Editing a minibinder against arsenate reductase

The starting design is a 69-residue minibinder with two helices. Its second helix makes most of the contacts with the target, arsenate reductase from a Methylococcaceae bacterium. All structures and binding changes here come from computation, not from the lab.

Target sequence: MMITIYGLTNCDTVKKARLWFDERQLEYKFHDIRSGGLTLETLKQFSARLDDWQILLNRKGMTWRKLSPEQQKCCTKIETALPLIAQNRTLMKRPVIDNGVVLLVGFDTRMYEKHLL

Starting design: GSHSSSYSEEIEEEIEMIRILIEILEIMEEYLLRQAENGGSSNAEELERIRYMLEDLEIRLDNLEEQQQ

The two are predicted to dock like this:
């Protein structure tokens, strides 16, 4: 089973996840979302696999805080939120880990231990 | 260790510096976008570079703010 980690190399949560995998000698493919891996189509597929697509949204970072009130309102509906994330990929939480069965969002070792070991 | 309050002040200073840099780059981005709309020359490479730098700074800011939580 191929595990894919989506993210950006300089993001601390992504570095932590990759270290967690490396320490356990778990194989994975790293997908750098700068190389076009965070398209609207990809975001739609991610959102469809989550109970709540809103867990993809990084509301704690600077990118969220600098959005206008109108743009923040767009993030209450999936149809307008996903294009905005595609245009501002730091609005997506990182990493996103796909093990072929489940999609895990963010750095959470309890979820990693439950689903990846 | 003996400089924990100084360490927190250093992180806050870096956060503020990064916010200023982001603001400057956003002004540059806006300027280039307006030139493109007004029929100016294509600035696609420069816009891409600015957006790349903005993204890196925002990631650095997120990392620093997470350390304070």
């Amino acid at each position: 089973m191929m595990i894919t980690i989506y993210g950006l190399t300089n993001c601390d949560t992504v570095k932590k996840a990759r270290l967690w995998f490396d320490e356990r000698q778990l194989e994975y493919k790293f997908h750098d979302i700068r190389s076009g891996g965070l398209t609207l189509e990809t975001l739609k597929q991610f959102s469809a696999r989550l109970d709540d697509w809103q867990i993809l949204l990084n509301r704690k970072g600077m990118t969220w805080r600098k959005l206008s009130p109108e743009q923040q309102k767009c993030c209450t509906k999936i149809e307008t939120a996903l294009p905005l994330i595609a245009q501002n990929r730091t609005l997506m939480k990182r990493p996103v880990i796909d093990n072929g069965v489940v999609l895990l969002v963010g750095f959470d070792t309890r979820m990693y231990e439950k689903h990846l070991l | 260790g003996s400089h924990s309050s100084s360490y927190s002040e250093e992180i806050e200073e870096e956060i503020e510096m990064i916010r200023i840099l982001i603001e400057i780059l956003e002004i540059m981005e806006e300027y280039l976008l307006r030139q493109a709309e007004n029929g100016g020359s294509s600035n696609a490479e420069e816009l891409e570079r600015i957006r790349y730098m903005l993204e890196d700074l925002e990631i650095r800011l997120d990392n620093l703010e997470e350390q304070q939580q």

The site combines helices and loops. Binder Glu55 and Asp56 form salt bridges with target Arg34, and Glu55 also reaches target Arg89. Binder Ile59 and Asn63 sit by the target stretch from Leu8 to Asp12, while binder Glu26, on the first helix, pairs with target Lys66. Each mutant is made from the running best, initially this design, and its edits are kept only if it ranks higher.

The first mutant is I59V. Ile59, on the second helix, packs against target Leu8, Asn10, Cys11 and Thr90. The binder bearing I59V is predicted to stick as well as the running best. Valine keeps only Asn10 and Cys11, suggesting that the other two contacts are dispensable.

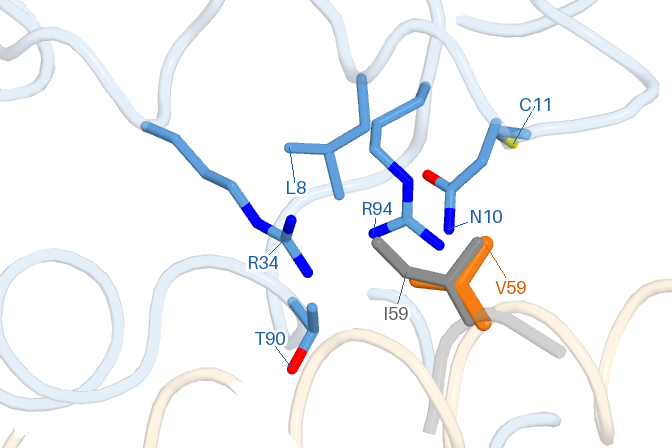
I59V near target Leu8, Asn10, Cys11 and Thr90, with the old side chain gray, the new one orange and target residues blue. Each close-up shows one of several predicted models, with close polar atoms joined by dashes; some don't hold up in repeat predictions, and the text doesn't count them.

E55R changes the glutamate that bridges target Arg34 and Arg89. This variant shows a large loss of predicted affinity. The model no longer places the binder with confidence, plausibly because a positive charge now faces two arginines.

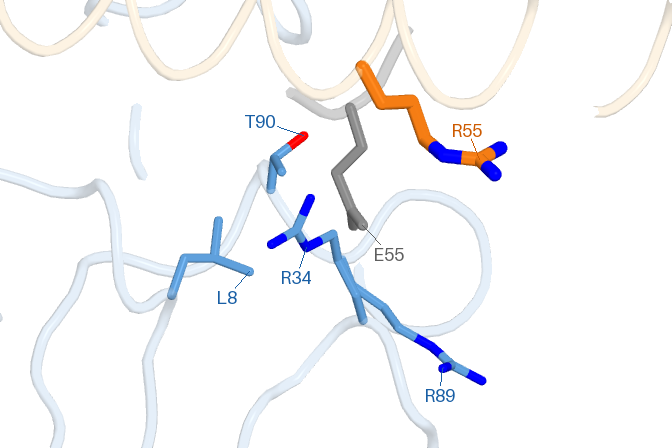
E55R with target Arg34 and Arg89.

I59L swaps Ile59, with its four target neighbours, for an isomer. Basically, this pushes predicted binding downward. Leucine keeps target Leu8 and Thr90 but loses Asn10 and Cys11, the pair that valine retains. A side chain branched next to the backbone, like isoleucine or valine, seems to fit better.

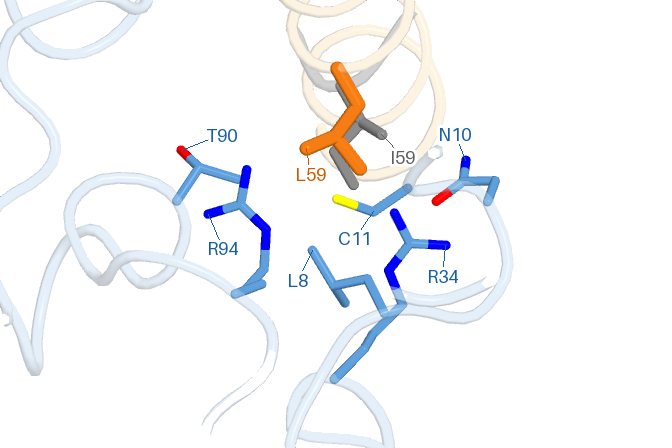
I59L with target Leu8, Asn10, Cys11 and Thr90.

E26K reverses the charge of Glu26, which lies against target Lys66 in a salt bridge. When it is introduced, predicted binding is essentially unchanged. The new lysine only grazes Lys66, so that bridge appears to contribute little.

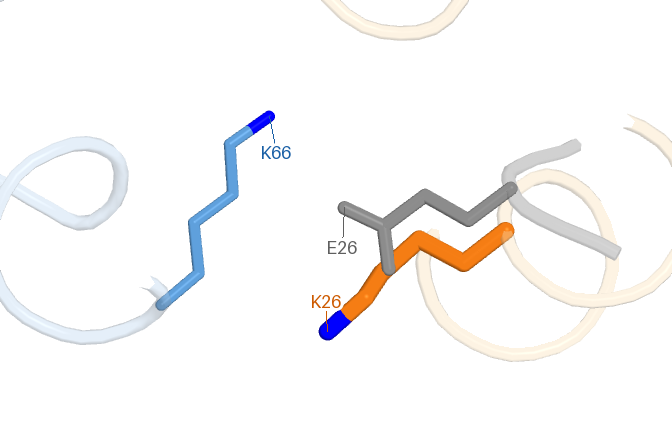
E26K with target Lys66.

The next mutant pairs I22M with L61Y. Ile22, on the first helix, brushes target Lys66, and Leu61, on the second, rests on target Met62. Introducing both is expected to raise binding, and this becomes the running best. Met22 packs against target Met62 and Lys66, while Tyr61 covers Met62 and Arg65 and hydrogen bonds to the latter. The extra reach probably buries more surface, though neither edit can be credited alone.

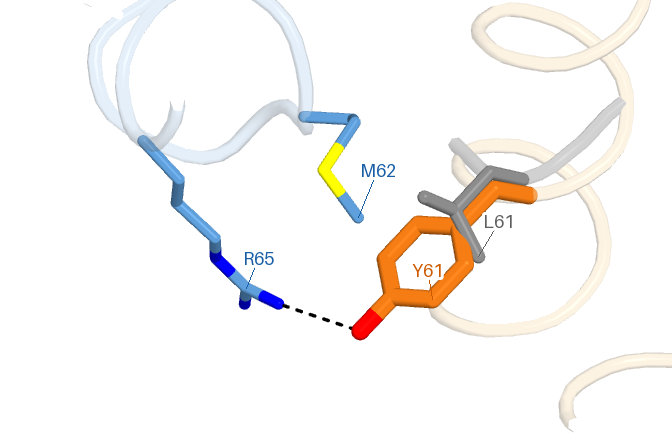
L61Y with target Met62 and Arg65.

E55D shortens Glu55, which bridges target Arg34 and Arg89 and here also touches Thr90. Against the target, this variant is predicted to perform far worse than the running best. No reliable placement emerges even though the charge is preserved, so glutamate's length is probably needed to reach the arginines.

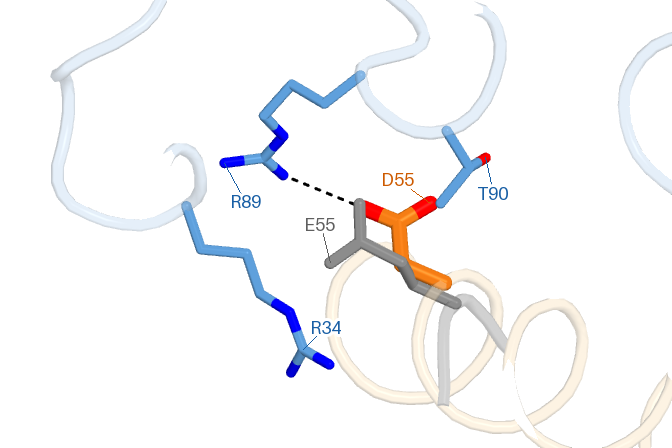
E55D with target Arg34, Arg89 and Thr90.

Q67H alters a residue near the binder's C-terminus that just skims target Asp12. The binder bearing it is predicted to stick as well as the running best. Histidine is equally peripheral. Binder Asn63 trades a hydrogen bond to Asp12 for packing on target Cys11, and binder Glu65 loses its bridge to target Arg65, with no evident net cost.

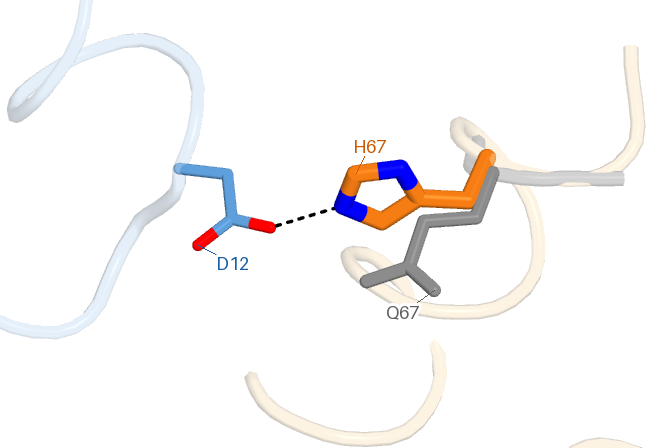
Q67H with target Asp12.

Y52L replaces a second-helix tyrosine that leans on target Arg34. The variant brings a predicted affinity gain and becomes the running best. Leucine leans on the same arginine, so the contacts do not explain the gain, although leucine is generally a better helix former.

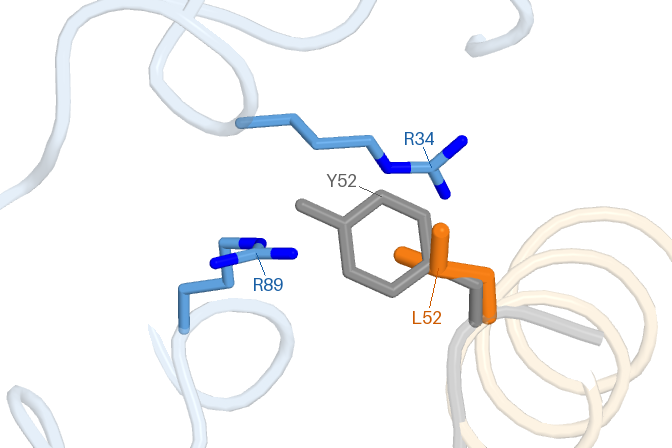
Y52L with target Arg34 and Arg89.

S6E and S41G change serines in the first helix and the loop, neither in steady contact with the target. Basically, the pair moves predicted binding nowhere. The new residues also stay clear of the interface, which likely explains the tie.

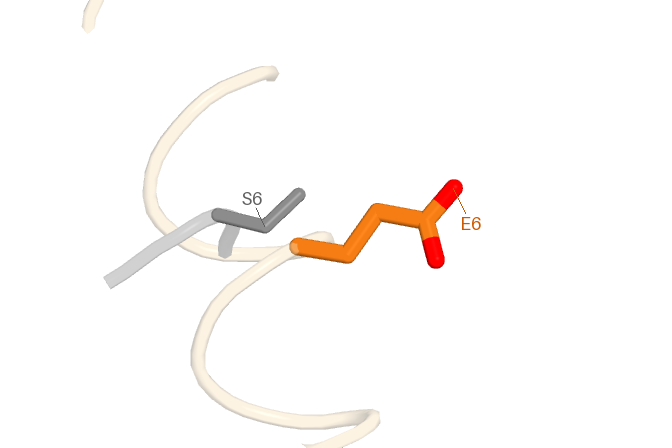
S6E, with no target residue close enough to draw.

Another mutant combines I15M, I59V and Q67R. Ile15 has no lasting target contact, Ile59 has its four neighbours, and Gln67 skims target Asp12. When these edits are introduced, modelled binding stays essentially the same. Met15 makes no steady contact, Val59 again holds target Asn10 and Cys11, and Arg67 forms a salt bridge with Asp12. Losses elsewhere, including the bridge from binder Asp56 to target Arg34, may offset that addition.

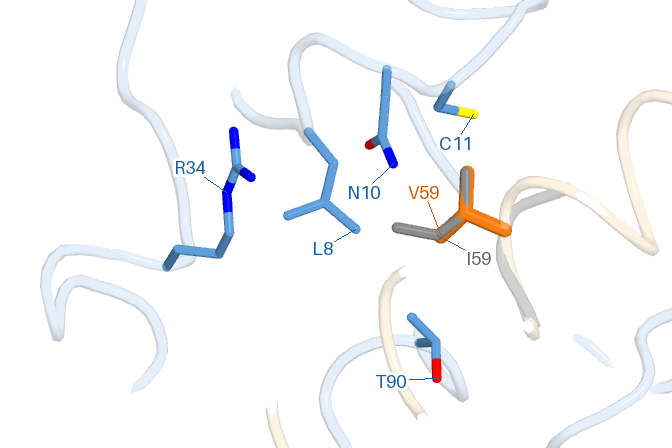
I59V with target Leu8, Asn10, Cys11 and Thr90.

D56Y replaces the aspartate that hydrogen bonds to target Asn10 and bridges Arg34. Introducing it is predicted to lower binding sharply. Tyrosine scarcely meets Asn10, the bridge is gone, and binder Leu52 comes off Arg34 too. A bulky, uncharged ring seems ill suited to this polar spot.

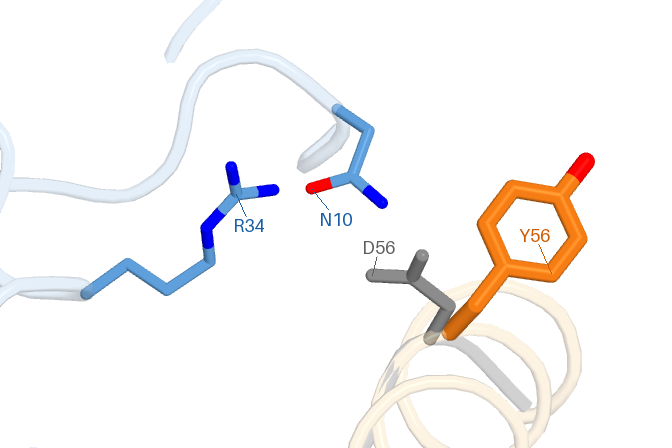
D56Y with target Asn10 and Arg34.

N63L comes with E66T. Asn63 hydrogen bonds to the backbone of target Asn10 and Asp12 and to the Asp12 side chain, while Glu66 lightly touches target Thr13 and Lys16. This variant is predicted to perform worse than the running best. Leu63 merely packs on Asp12, and Thr66 makes no steady contact. Leucine's side chain cannot hydrogen bond, a likely cause, though the edits are not separated.

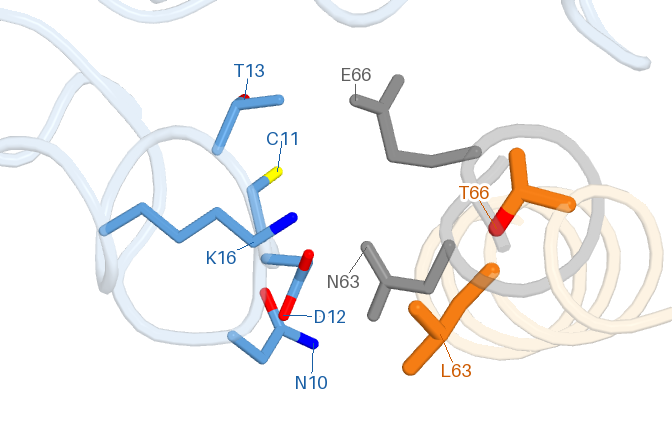
N63L and E66T with target Asn10, Asp12, Thr13 and Lys16.

Y61F and D62S alter two neighbours. Tyr61 covers target Gly61 and Met62 and hydrogen bonds to Arg65, while Asp62 bonds to the Met62 backbone and bridges target Arg94. The binder bearing both is predicted to stick as well as the running best. Phe61 packs on Gly61, Met62 and Arg65, and Ser62 hardly reaches Arg94. Neither the hydroxyl nor the bridge looks essential, though shifting contacts at binder Glu26 and Glu58 may compensate.

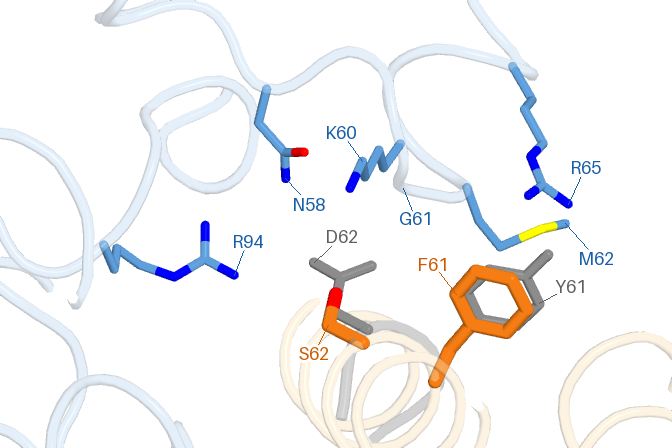
Y61F and D62S with target Gly61, Met62, Arg65 and Arg94.

I50V trims a second-helix residue with no steady target contact. The result is parity in predicted affinity. Valine also stays off the interface, and the bridge from binder Asp62 to target Arg94 disappears, again without apparent cost.

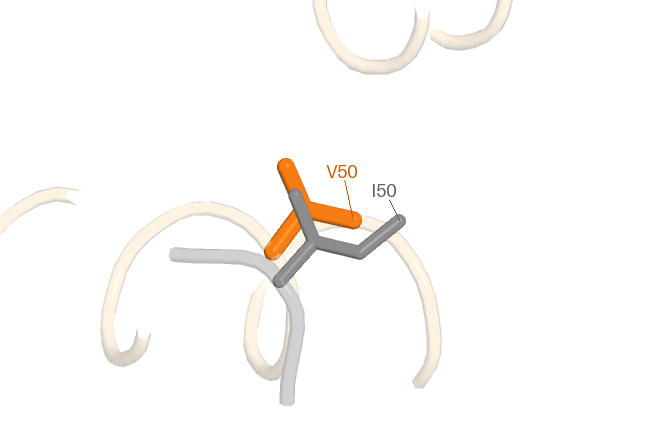
I50V, with no target residue in drawing range.

L52V, E55S and E58R arrive together. Leu52 leans on target Arg34, Glu55 bridges Arg34 and Arg89, and Glu58 contacts target Met62, Thr63 and Thr90 and bridges Lys66. Basically, the trio pushes predicted binding steeply downward. Val52 and Ser55 lose hold of the target, and Arg58 keeps only Met62. Given the single edits at position 55, losing that glutamate could be explanation enough, but the others may contribute.

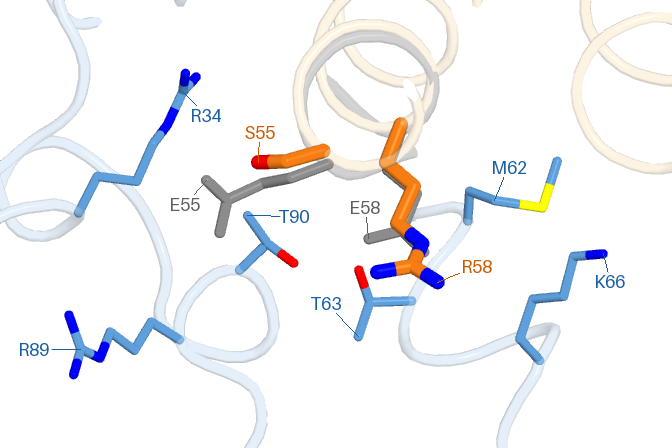
E58R and E55S with target Arg34, Met62, Lys66 and Arg89.

Next come E26D, E58A and I59V. Glu26 and Glu58 both bridge target Lys66, Glu58 also hydrogen bonds to target Thr63 and Thr90, and Ile59 has its usual four neighbours. When these edits are introduced, predicted binding improves, giving a new running best. Asp26 keeps its bridge, Ala58 touches only Thr90, and Val59 holds target Asn10 and Cys11. Binder Glu55 now packs on target Leu8, and binder Glu66 bridges target Lys16. Smaller side chains may let the helix settle differently. I59V alone tied earlier, so the gain probably involves the other edits.

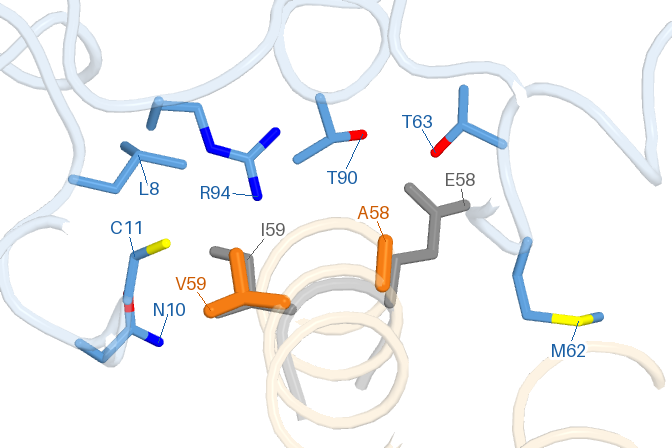
I59V and E58A with target Asn10, Cys11, Thr63 and Thr90.

L54E is paired with N63Q. Leu54 grazes target Lys66, and Asn63 makes its hydrogen bonds to target Asn10 and Asp12. Introducing the pair is expected to lower binding. Glu54 remains marginal, while Gln63 keeps the bond to the Asp12 backbone but loses the others, and binder Glu66 leaves target Lys16. Glutamine may be too long here, although L54E could share responsibility.

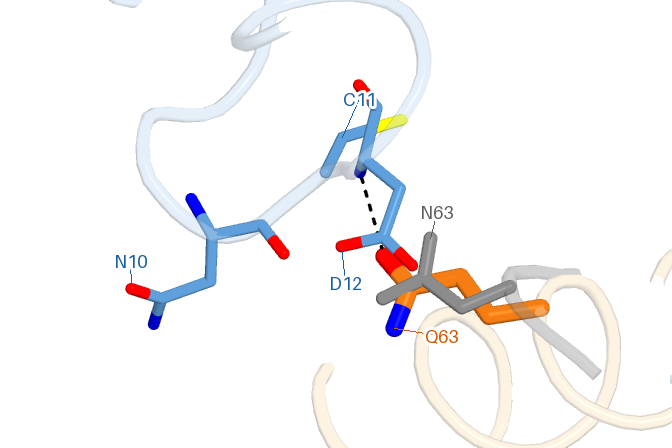
N63Q with target Asn10, Cys11 and Asp12.

The overall best design carries I22M, E26D, Y52L, E58A, I59V and L61Y. It ranks far above the start in predicted binding, with a confidently modelled interface.

Final design: GSHSSSYSEEIEEEIEMIRILMEILDIMEEYLLRQAENGGSSNAEELERIRLMLEDLAVRYDNLEEQQQ

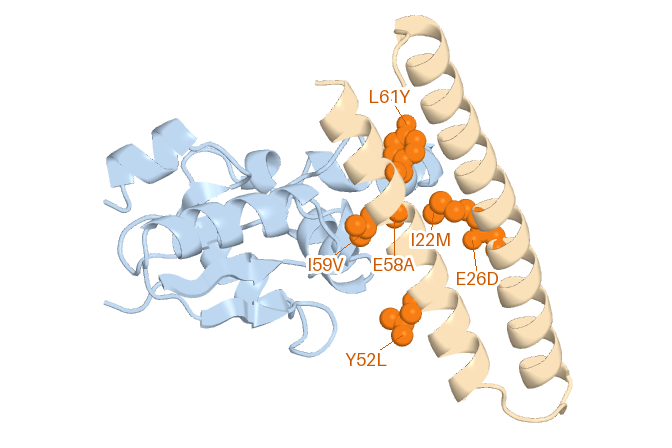
The final complex, with the target pale blue, the binder pale orange and side chains that differ from the start as orange spheres.

The predictions favor a binder anchored by polar side chains of the right length: Glu55 for target Arg34 and Arg89, Asp56 for target Asn10 and Arg34, and probably Asn63 for target Asn10 and Asp12. Around these, they favor Leu52 against target Arg34 and valine or isoleucine at 59 against target Asn10 and Cys11. Met22 together with an aromatic ring at 61 suits target Met62, and alanine at 58 does well alongside Asp26 and Val59. Binder positions 26 and 67 look tolerant, as do the tested positions away from the interface. The changes to avoid are shortening or reversing the charge of Glu55, a bulky ring at 56, leucine at 59 and, less certainly, replacing Asn63.